Nanobody swaps at the surface of a goby SAM domain

A lone tryptophan, the only one in the target sequence, sat in a loop at the site in question, alongside leucine-bearing loops, a group of helices and a glutamate-rich tail. The target was a SAM domain-containing protein from Gobiidae, possibly just one domain of it, and the binder was a nanobody. All structures and outcomes here came from a prediction model, and real binding may differ.

Target sequence: NVHVALLSLEPKSLSPIDWSMSDVVSYFTAAGFPEQAAAFRTQEIDGKSLLLMQRSDVLTGLSIKLGPALKIYEHHVKALQKIHFEVEEL

Starting nanobody: QVQLQESGGGLVQAGGSLRLSCVASGRTSINALDVWFRQAPGKERKFVAAIRRGRTKYAESVKGRFTISRDNAKNTVHLQMNSLKPEDTAVYYCHSLFGFPPTLYWGKGTQVTVSS

Co-folded model of the target and the binder:
């Protein structure tokens, strides 16, 4: 039901668990990584995949430059994972 | 663009208290998830406390000593730190996650040093 979905756009949880690939791309684009966001689409990373990624998946699995990869992992992937697993009920 | 600024850090003797503040500039959300993390030299960043819509959660190591609160009128999150121990020494960072799609913001951190 498209009309109901549009009226209920705010997610129940801020965790990535229900993010689509497009949501992941939008997240990293807004976070200042528009060039690297395409790599997440290329590897079909949705929110559930994002929560399962390890350091090596980000640093070597996305074929992006090391500098941005480190920032993406340390500031975003790791932080979102910690938030999901430690504060998800909020 | 939302920017977060931490303040209130400093040097304090063990047993003392500090109150950290995290002020958001720009548009935020009453549904924001606000989180304090801390990072000691050479260690990974660790969860300290979180608040969303009045509900709170704390790391086991700070329960009973730290209190997180939010002042919506001032777009400010506070961390009241009592009974401080040397092990609390770290840079404290606030994070805020909100919006559609959710976007994570964070500050540059504030140093807390607890001497014995």
């Amino acid at each position: 039901n498209v009309h109901v979905a549009l009226l209920s756009l705010e997610p129940k949880s801020l965790s990535p668990i229900d993010w689509s690939m497009s949501d992941v791309v939008s997240y990293f684009t807004a976070a200042g990584f528009p060039e690297q966001a395409a790599a997440f689409r290329t590897q079909e990373i949705d929110g559930k995949s994002l929560l399962l990624m390890q350091r090596s998946d980000v640093l070597t699995g996305l074929s992006i430059k090391l500098g941005p990869a480190l920032k993406i992992y340390e500031h975003h992937v790791k932080a979102l994972q910690k938030i999901h697993f430690e504060v998800e009920e909020l | 663009q939302v920017q977060l600024q931490e303040s209130g850090g400093g040097l304090v003797q063990a047993g003392g208290s500090l109150r950290l503040s995290c002020v958001a500039s720009g548009r935020t959300s009453i549904n924001a998830l606000d989180v304090w993390f801390r990072q000691a030299p050479g260690k990974e960043r660790k969860f300290v406390a979180a608040i969303r819509r009045g509900r709170t959660k704390y790391a086991e190591s700070v329960k009973g000593r730290f209190t997180i609160s939010r002042d919506n009128a001032k777009n400010t999150v506070h961390l009241q730190m009592n009974s401080l121990k040397p092990e609390d020494t770290a840079v404290y960072y606030c994070h805020s996650l909100f919006g559609f799609p959710p976007t994570l913001y964070w500050g540059k951190g504030t140093q807390v040093t607890v001497s014995s």

Numbering runs sequentially along each chain, without an antibody scheme. The nanobody's CDR3 lay across target L14, W19, Y27 and L80, its framework met the helix carrying K82 and I83, and CDR2 faced the tail from E86 to L90. Each trial was made on the current lead, initially this starting design.

Trial 1 combined A50P and R55Y in CDR2, where A50 rested against target V87 and R55 grazed target L90. The predicted strength of binding shrank sharply, and the model could no longer place the nanobody reliably. Proline may have distorted the strand facing the tail, though the tyrosine could also have contributed.

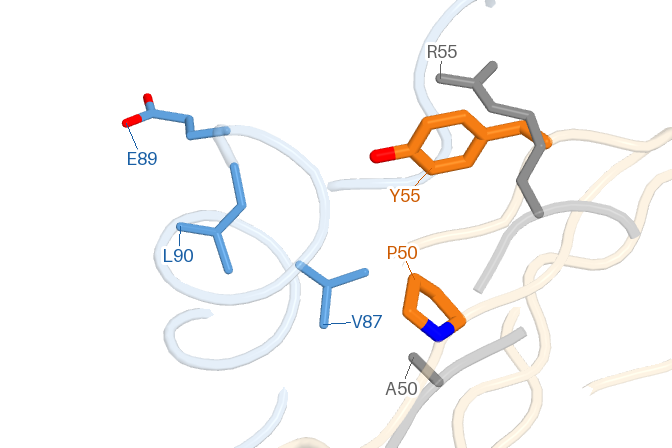
A50P and R55Y near target V87, E89 and L90, with old side chains gray, new ones orange and target residues blue. Only one of the repeated predictions is pictured each time, with dashes for its possible hydrogen bonds; some don't hold up in repeat predictions, and the text doesn't count them.

Trial 2 made L97M, F100S and P102I in CDR3. L97 had touched target L14 and L80, F100 target L9 and P11, and P102 target L14 and W19. Against the current lead, predicted binding was weaker. Methionine added W19 and isoleucine kept the proline's partners, but serine held nothing steadily. Losing the hydrophobic cover on L9 and P11, or the proline's rigidity, may have been the cost.

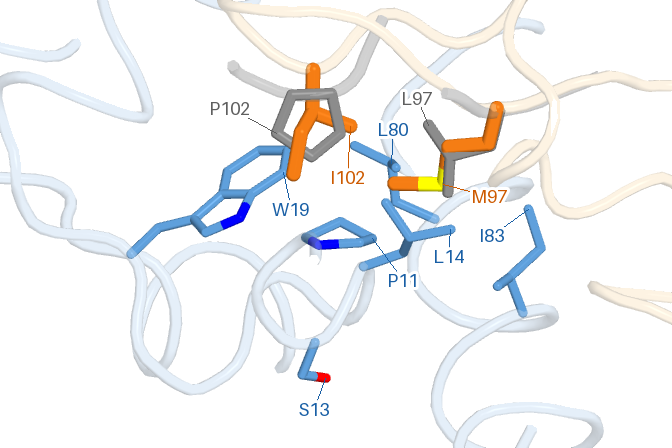
P102I and L97M with target P11, S13, L14, W19, L80 and I83.

Trial 3 paired L33I in CDR1 with T103L in CDR3. L33 lay on target V87 and L90, while T103 only brushed target Y27 and A30. Expected affinity rose, and this became the current lead. I33 turned to target L14, L103 settled on Y27, A30 and A31, and binder L104 picked up target L80 and I83. A nonpolar side chain probably suited the tyrosine and alanines better than threonine's hydroxyl, although neither swap was tested alone.

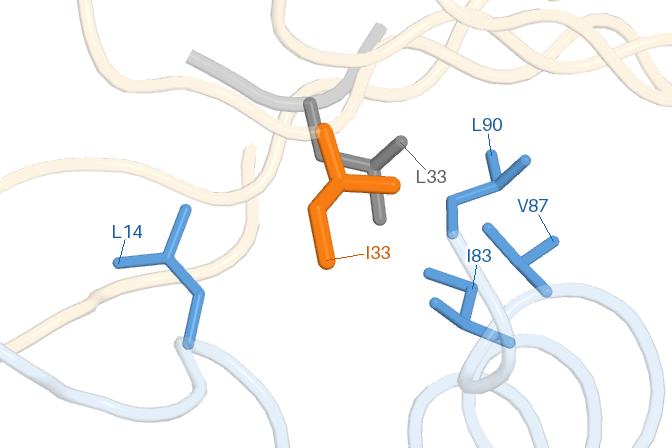
L33I among target L14, I83, V87 and L90.

Trial 4 tried R55S and P102G, replacing an arginine that skimmed target L90 and the proline seated on target L14 and W19. In the model, the nanobody appeared to bind far less tightly and had no dependable position. Glycine removes the ring that covered the tryptophan and loosens the backbone, making it the likelier cause.

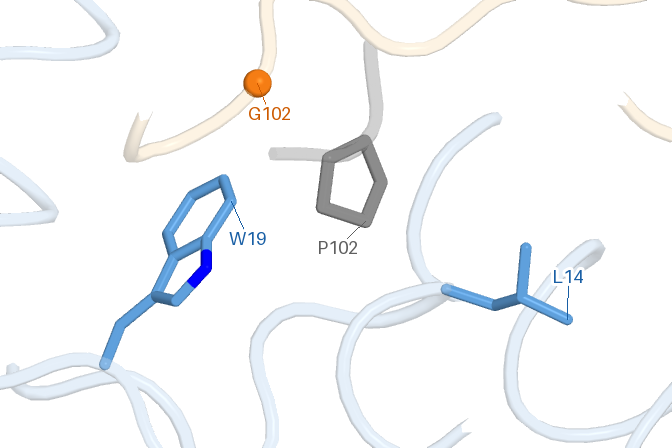
P102G beside target L14 and W19.

Trial 5 brought N31F, A50Q and L103V. N31 had slight contact with target L14, A50 sat on target V87, and L103 covered target Y27, A30 and A31. Predicted binding was much worse than the current lead's, with no trustworthy complex to inspect. Glutamine may have been too long for the space by V87, but the three swaps could not be separated.

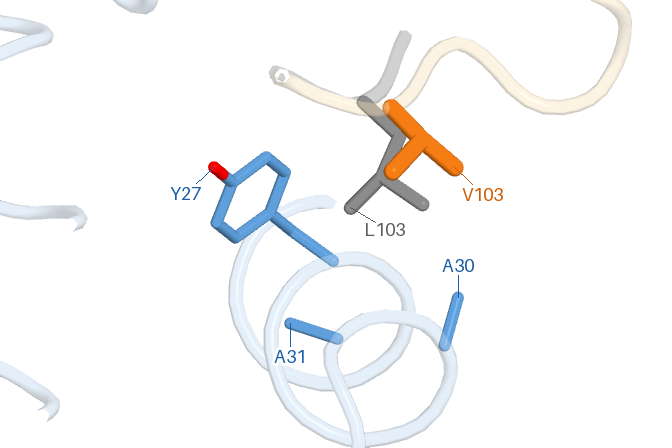
L103V, laid onto the earlier design's pose, with target Y27, A30 and A31.

Trial 6 introduced A50W, L97V and L103V, at positions that faced, respectively, target V87, the L14 and L80 pair, and the patch around Y27. Computed recognition of the target deteriorated badly, and the docking was again uncertain. Putting the largest side chain where a methyl group had met V87 suggested crowding.

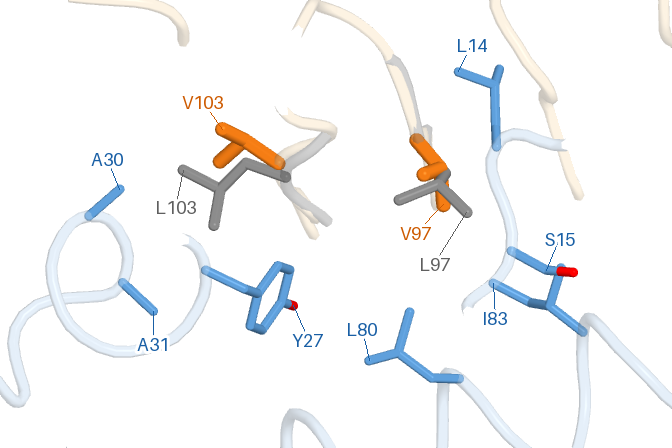
L97V and L103V, laid onto the earlier design's pose, with target L14, S15, Y27, A30, A31, L80 and I83.

Trial 7 made I33L and D34M in CDR1, where I33 touched target L14 and D34 had no stable partner. The modelled strength of binding dropped steeply. L33 reached target L14, I83 and V87, while M34 found nothing. Binder V35 and L104 both lost target I83, and P102 slipped from target L14 toward P11. The methionine may have disturbed neighbouring packing indirectly.

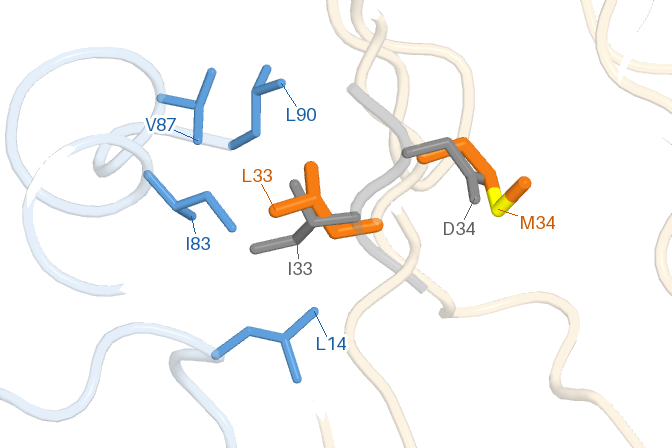
I33L and D34M near target L14, I83, V87 and L90.

Trial 8 combined R52K, R55K and L103E. R52 packed against target L90, R55 glanced off it, and L103 occupied the patch of target Y27, A30 and A31. Relative to the current lead, predicted binding was far weaker, and no clear arrangement emerged. A carboxylate would pay to shed water against that nonpolar patch, and lysine may not have reproduced arginine's flat contact with the tail.

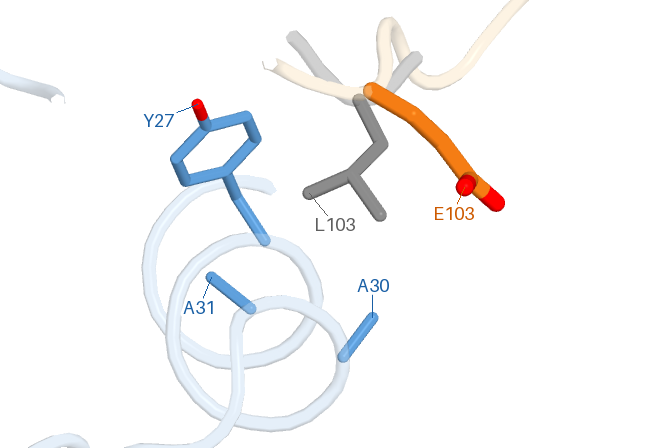
L103E, laid onto the earlier design's pose, with target Y27, A30 and A31.

Trial 9 tested R53K in CDR2 and F98D in CDR3. R53 made no lasting contact, and F98 only grazed target L14. Expected affinity fell heavily. Neither new residue engaged the target, and binder W106 traded packing on target H76 for a hydrogen bond to the H75 backbone. These small changes did not explain the loss, though F98 may have supported the loop's shape.

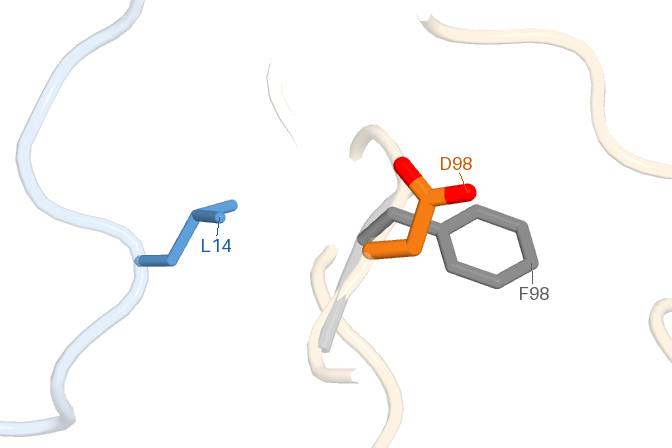
F98D near target L14.

Trial 10 made P102E and L104Y. P102 rested on target L14 and W19, while L104 packed against target Y27, L80 and I83 and hydrogen-bonded to Y27 through its own backbone. The variant was predicted to bind much less tightly, without a settled orientation. Charge beside the tryptophan and a bulky ring between the helices were both plausible causes.

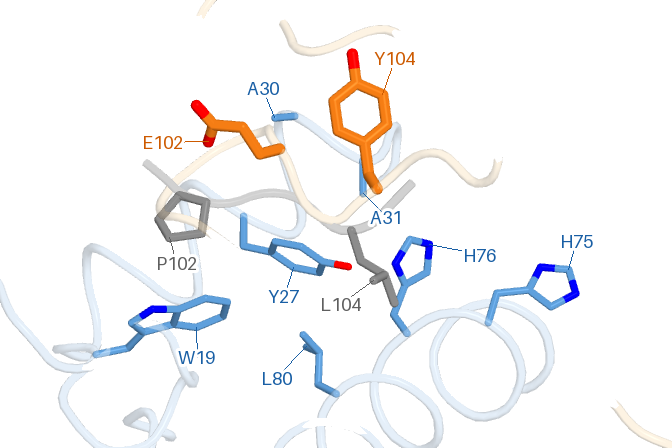
L104Y and P102E with target W19, Y27, A30, A31, H75, H76 and L80.

Trial 11 swapped V35L in CDR1 and L97I in CDR3, where V35 touched target I83 and L97 touched target L14 and L80. Modelled binding was far below the current lead's, and the placement was unreliable. Both swaps kept hydrophobic character, so shape was the likely problem, whether extra length at 35 or branching next to the backbone at 97.

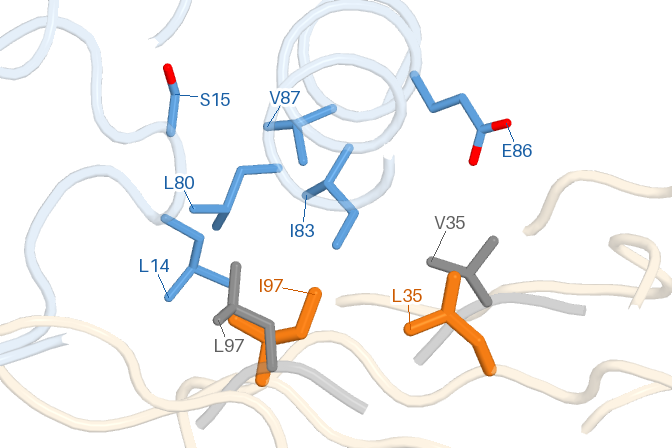
L97I and V35L with target L14, S15, L80, I83, E86 and V87.

Trial 12 applied L97N and G99P. L97 spanned target L14 and L80, and G99 lay just within reach of L14. Predicted recognition deteriorated greatly, leaving no credible complex. Asparagine would put an amide against leucines, and proline may have forbidden a turn that glycine allowed in CDR3.

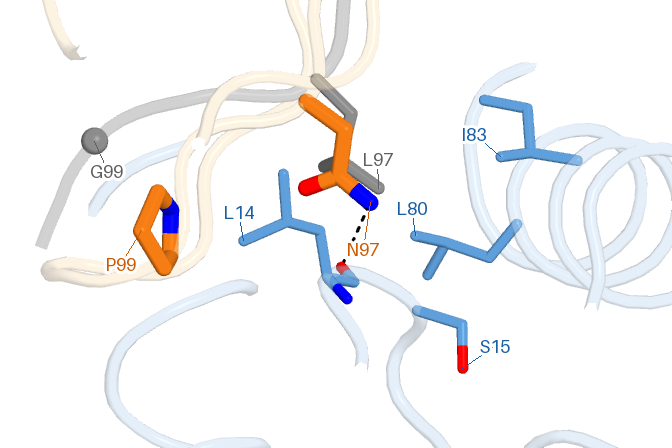
L97N and G99P with target L14, S15, L80 and I83.

Trial 13 combined I33L, F100L and L103V. I33 touched target L14, F100 by now only brushed target L9 and P11, and L103 covered target Y27, A30 and A31. The predicted strength of binding grew, and all three swaps were carried forward. L33 met target L90, L100 packed on L9, V103 kept the whole patch, and binder P101 regained target S26. The smaller side chains may have let CDR3 seat better. I33L and L103V had both appeared in losing variants, so those losses probably depended on the accompanying swaps.

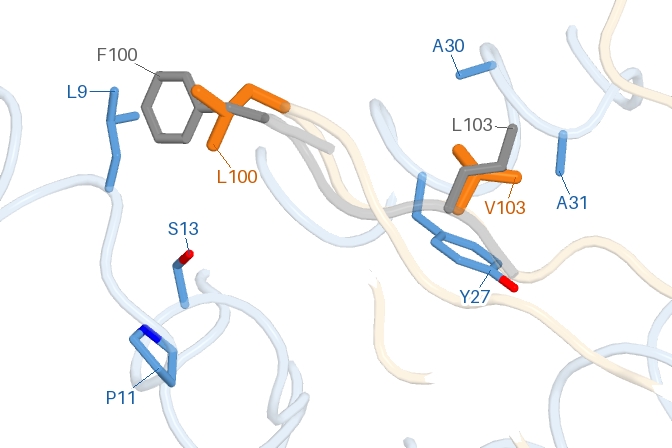
L103V and F100L with target L9, P11, S13, Y27, A30 and A31.

Trial 14 made K57R in CDR2 and H95I just before CDR3. K57 touched target V87 and hydrogen-bonded to the E86 backbone, while H95 skimmed target A79. Compared with the current lead, computed binding was stronger, and this variant took its place. R57 lay along target V87, E88 and L90, forming a salt bridge with E88 and a hydrogen bond to the E89 backbone. Binder R45 also paired with target E74. Arginine's reach and broad charged head probably suited the acidic tail, though I95, which had no steady target contact, may have helped indirectly.

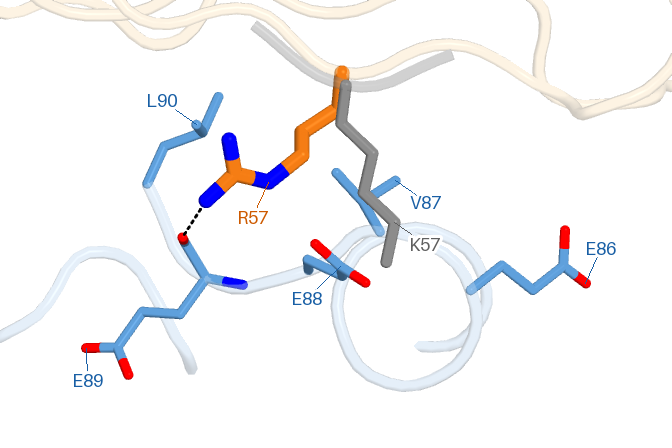
K57R along target E86, V87, E88, E89 and L90.

Trial 15 tried T56N and L97G, where T56 brushed target L90 and L97 packed on target L14 and L80. Expected affinity held about steady, and the current lead was kept. N56 had no stable partner and G97 scarcely reached L14, but binder L33 and L104 closed in on that leucine, perhaps compensating. The side chain at 97 thus seemed dispensable here, so earlier losses more likely reflected ill-fitting replacements or their companion swaps.

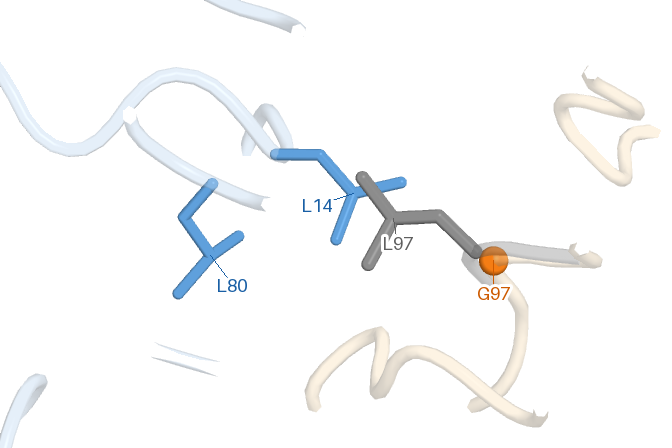
L97G beside target L14 and L80.

Trial 16 brought N31R, L33V and I51L. All three old contacts were light: N31 with target L14, L33 with target L14, I83 and L90, and I51 with target L90. The nanobody appeared to bind far less tightly in the model. None of the replacements held the target. Binder R52 gained a salt bridge to target E88 but lost its hydrogen bond to the L90 backbone, and binder F47 and R57 came off target V87. The swaps may have shifted the surface that held the tail.

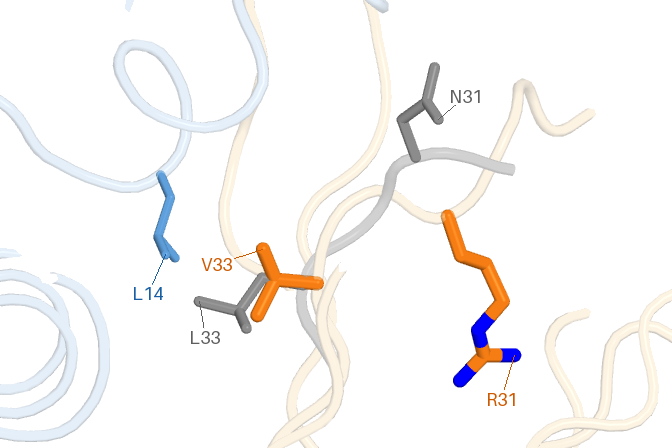
L33V and N31R near target L14, with the old binder laid onto the new pose.

Trial 17 paired A50T with R57T. A50 now only grazed target V87 and L90, while R57 held the tail through packing, the E88 salt bridge and the E89 backbone. Predicted binding was much poorer than the current lead's. T50 packed on V87, but T57 hardly reached it, and binder R52 let go of L90. A short, neutral threonine probably could not replace the arginine, though extra bulk at 50 may have added to the loss.

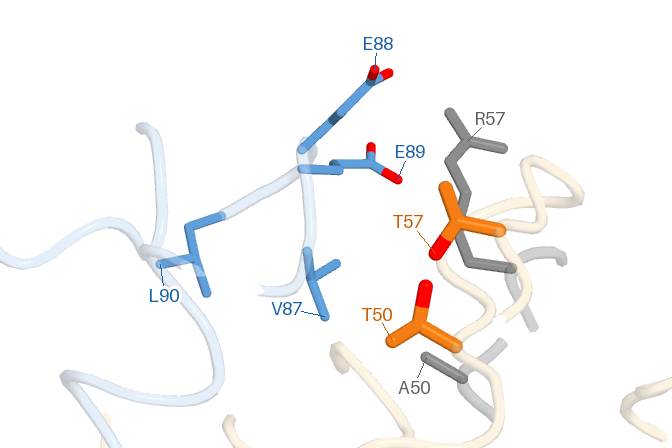
R57T and A50T with target V87, E88, E89 and L90.

Trial 18 made I51Y and L104Q. I51 lightly touched target L90, and L104 packed on target A79 and L80 while its backbone bonded to target Y27. Computed recognition worsened severely, and the model found no convincing fit. Glutamine would bring a polar group onto a greasy helix face, and tyrosine may have strained CDR2.

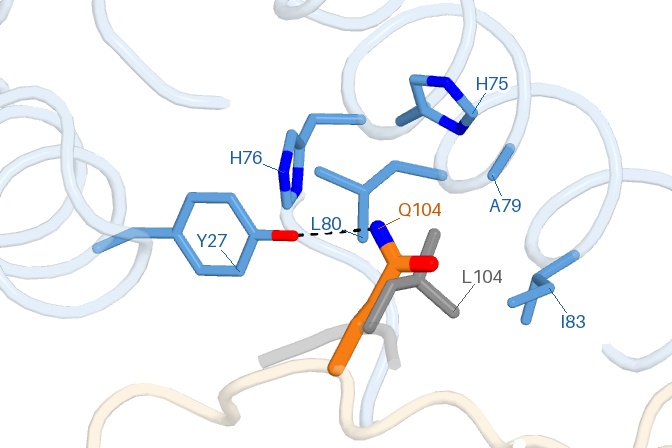
L104Q among target Y27, H75, H76, A79, L80 and I83.

Trial 19 tested P101L and L104I. P101 lay on target S26 and A30, and L104 held target Y27, A79 and L80. The predicted strength of binding persisted at about the same level, so neither swap was kept. L101 added Y27 and I104 preserved the leucine's contacts, while binder R45 lost its salt bridge and R57 some packing on the tail. The gains and losses may have cancelled.

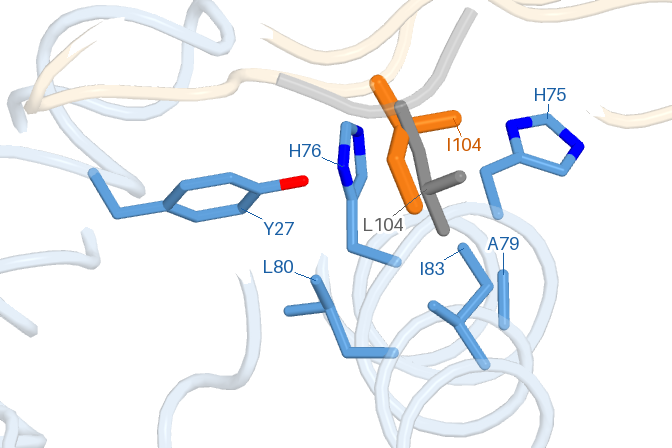
L104I among target Y27, H75, H76, A79, L80 and I83.

The best design overall came from trial 14. It differed from the start by K57R, H95I, F100L and T103V, and was predicted to bind far better, with a confidently modelled interface.

Final nanobody: QVQLQESGGGLVQAGGSLRLSCVASGRTSINALDVWFRQAPGKERKFVAAIRRGRTRYAESVKGRFTISRDNAKNTVHLQMNSLKPEDTAVYYCISLFGLPPVLYWGKGTQVTVSS

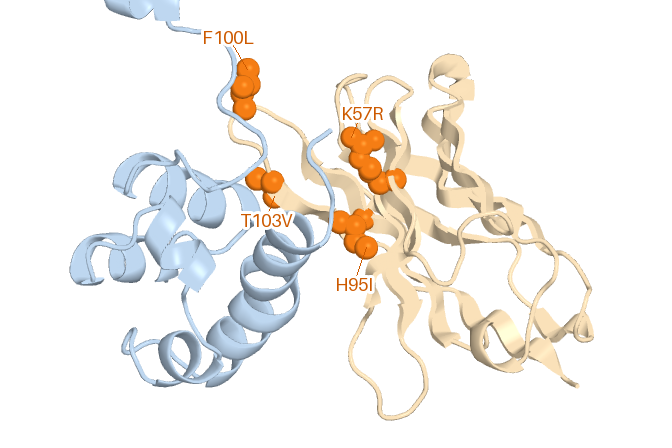
The whole final complex, with the target pale blue, the binder pale orange and side chains that differ from the start as orange spheres.

For this target, the predictions favored a compact, nonpolar CDR3: leucine at 100 near target P11, proline at 102 on L14 and W19, valine or leucine at 103 on Y27, A30 and A31, and leucine or isoleucine at 104 on A79 and L80. Binder V35, F37, F47 and W106 carried the packing along the target from H75 to V87. At the acidic end they favored arginines, with binder R52 on target L90, R57 on E88 and the E89 backbone, and R45 on E74. Position 101 tolerated leucine and 97 tolerated glycine, yet even a conservative swap at 97 appeared in a losing variant.

Because swaps always came in groups, the warnings are inferences. The predictions argued against anything larger than alanine at 50, shortening R57, replacing P102, and putting charged or polar side chains on the hydrophobic contacts of CDR3. They also favored caution at lightly engaged positions such as 34, 51 and 98, which may hold the binding loops in shape.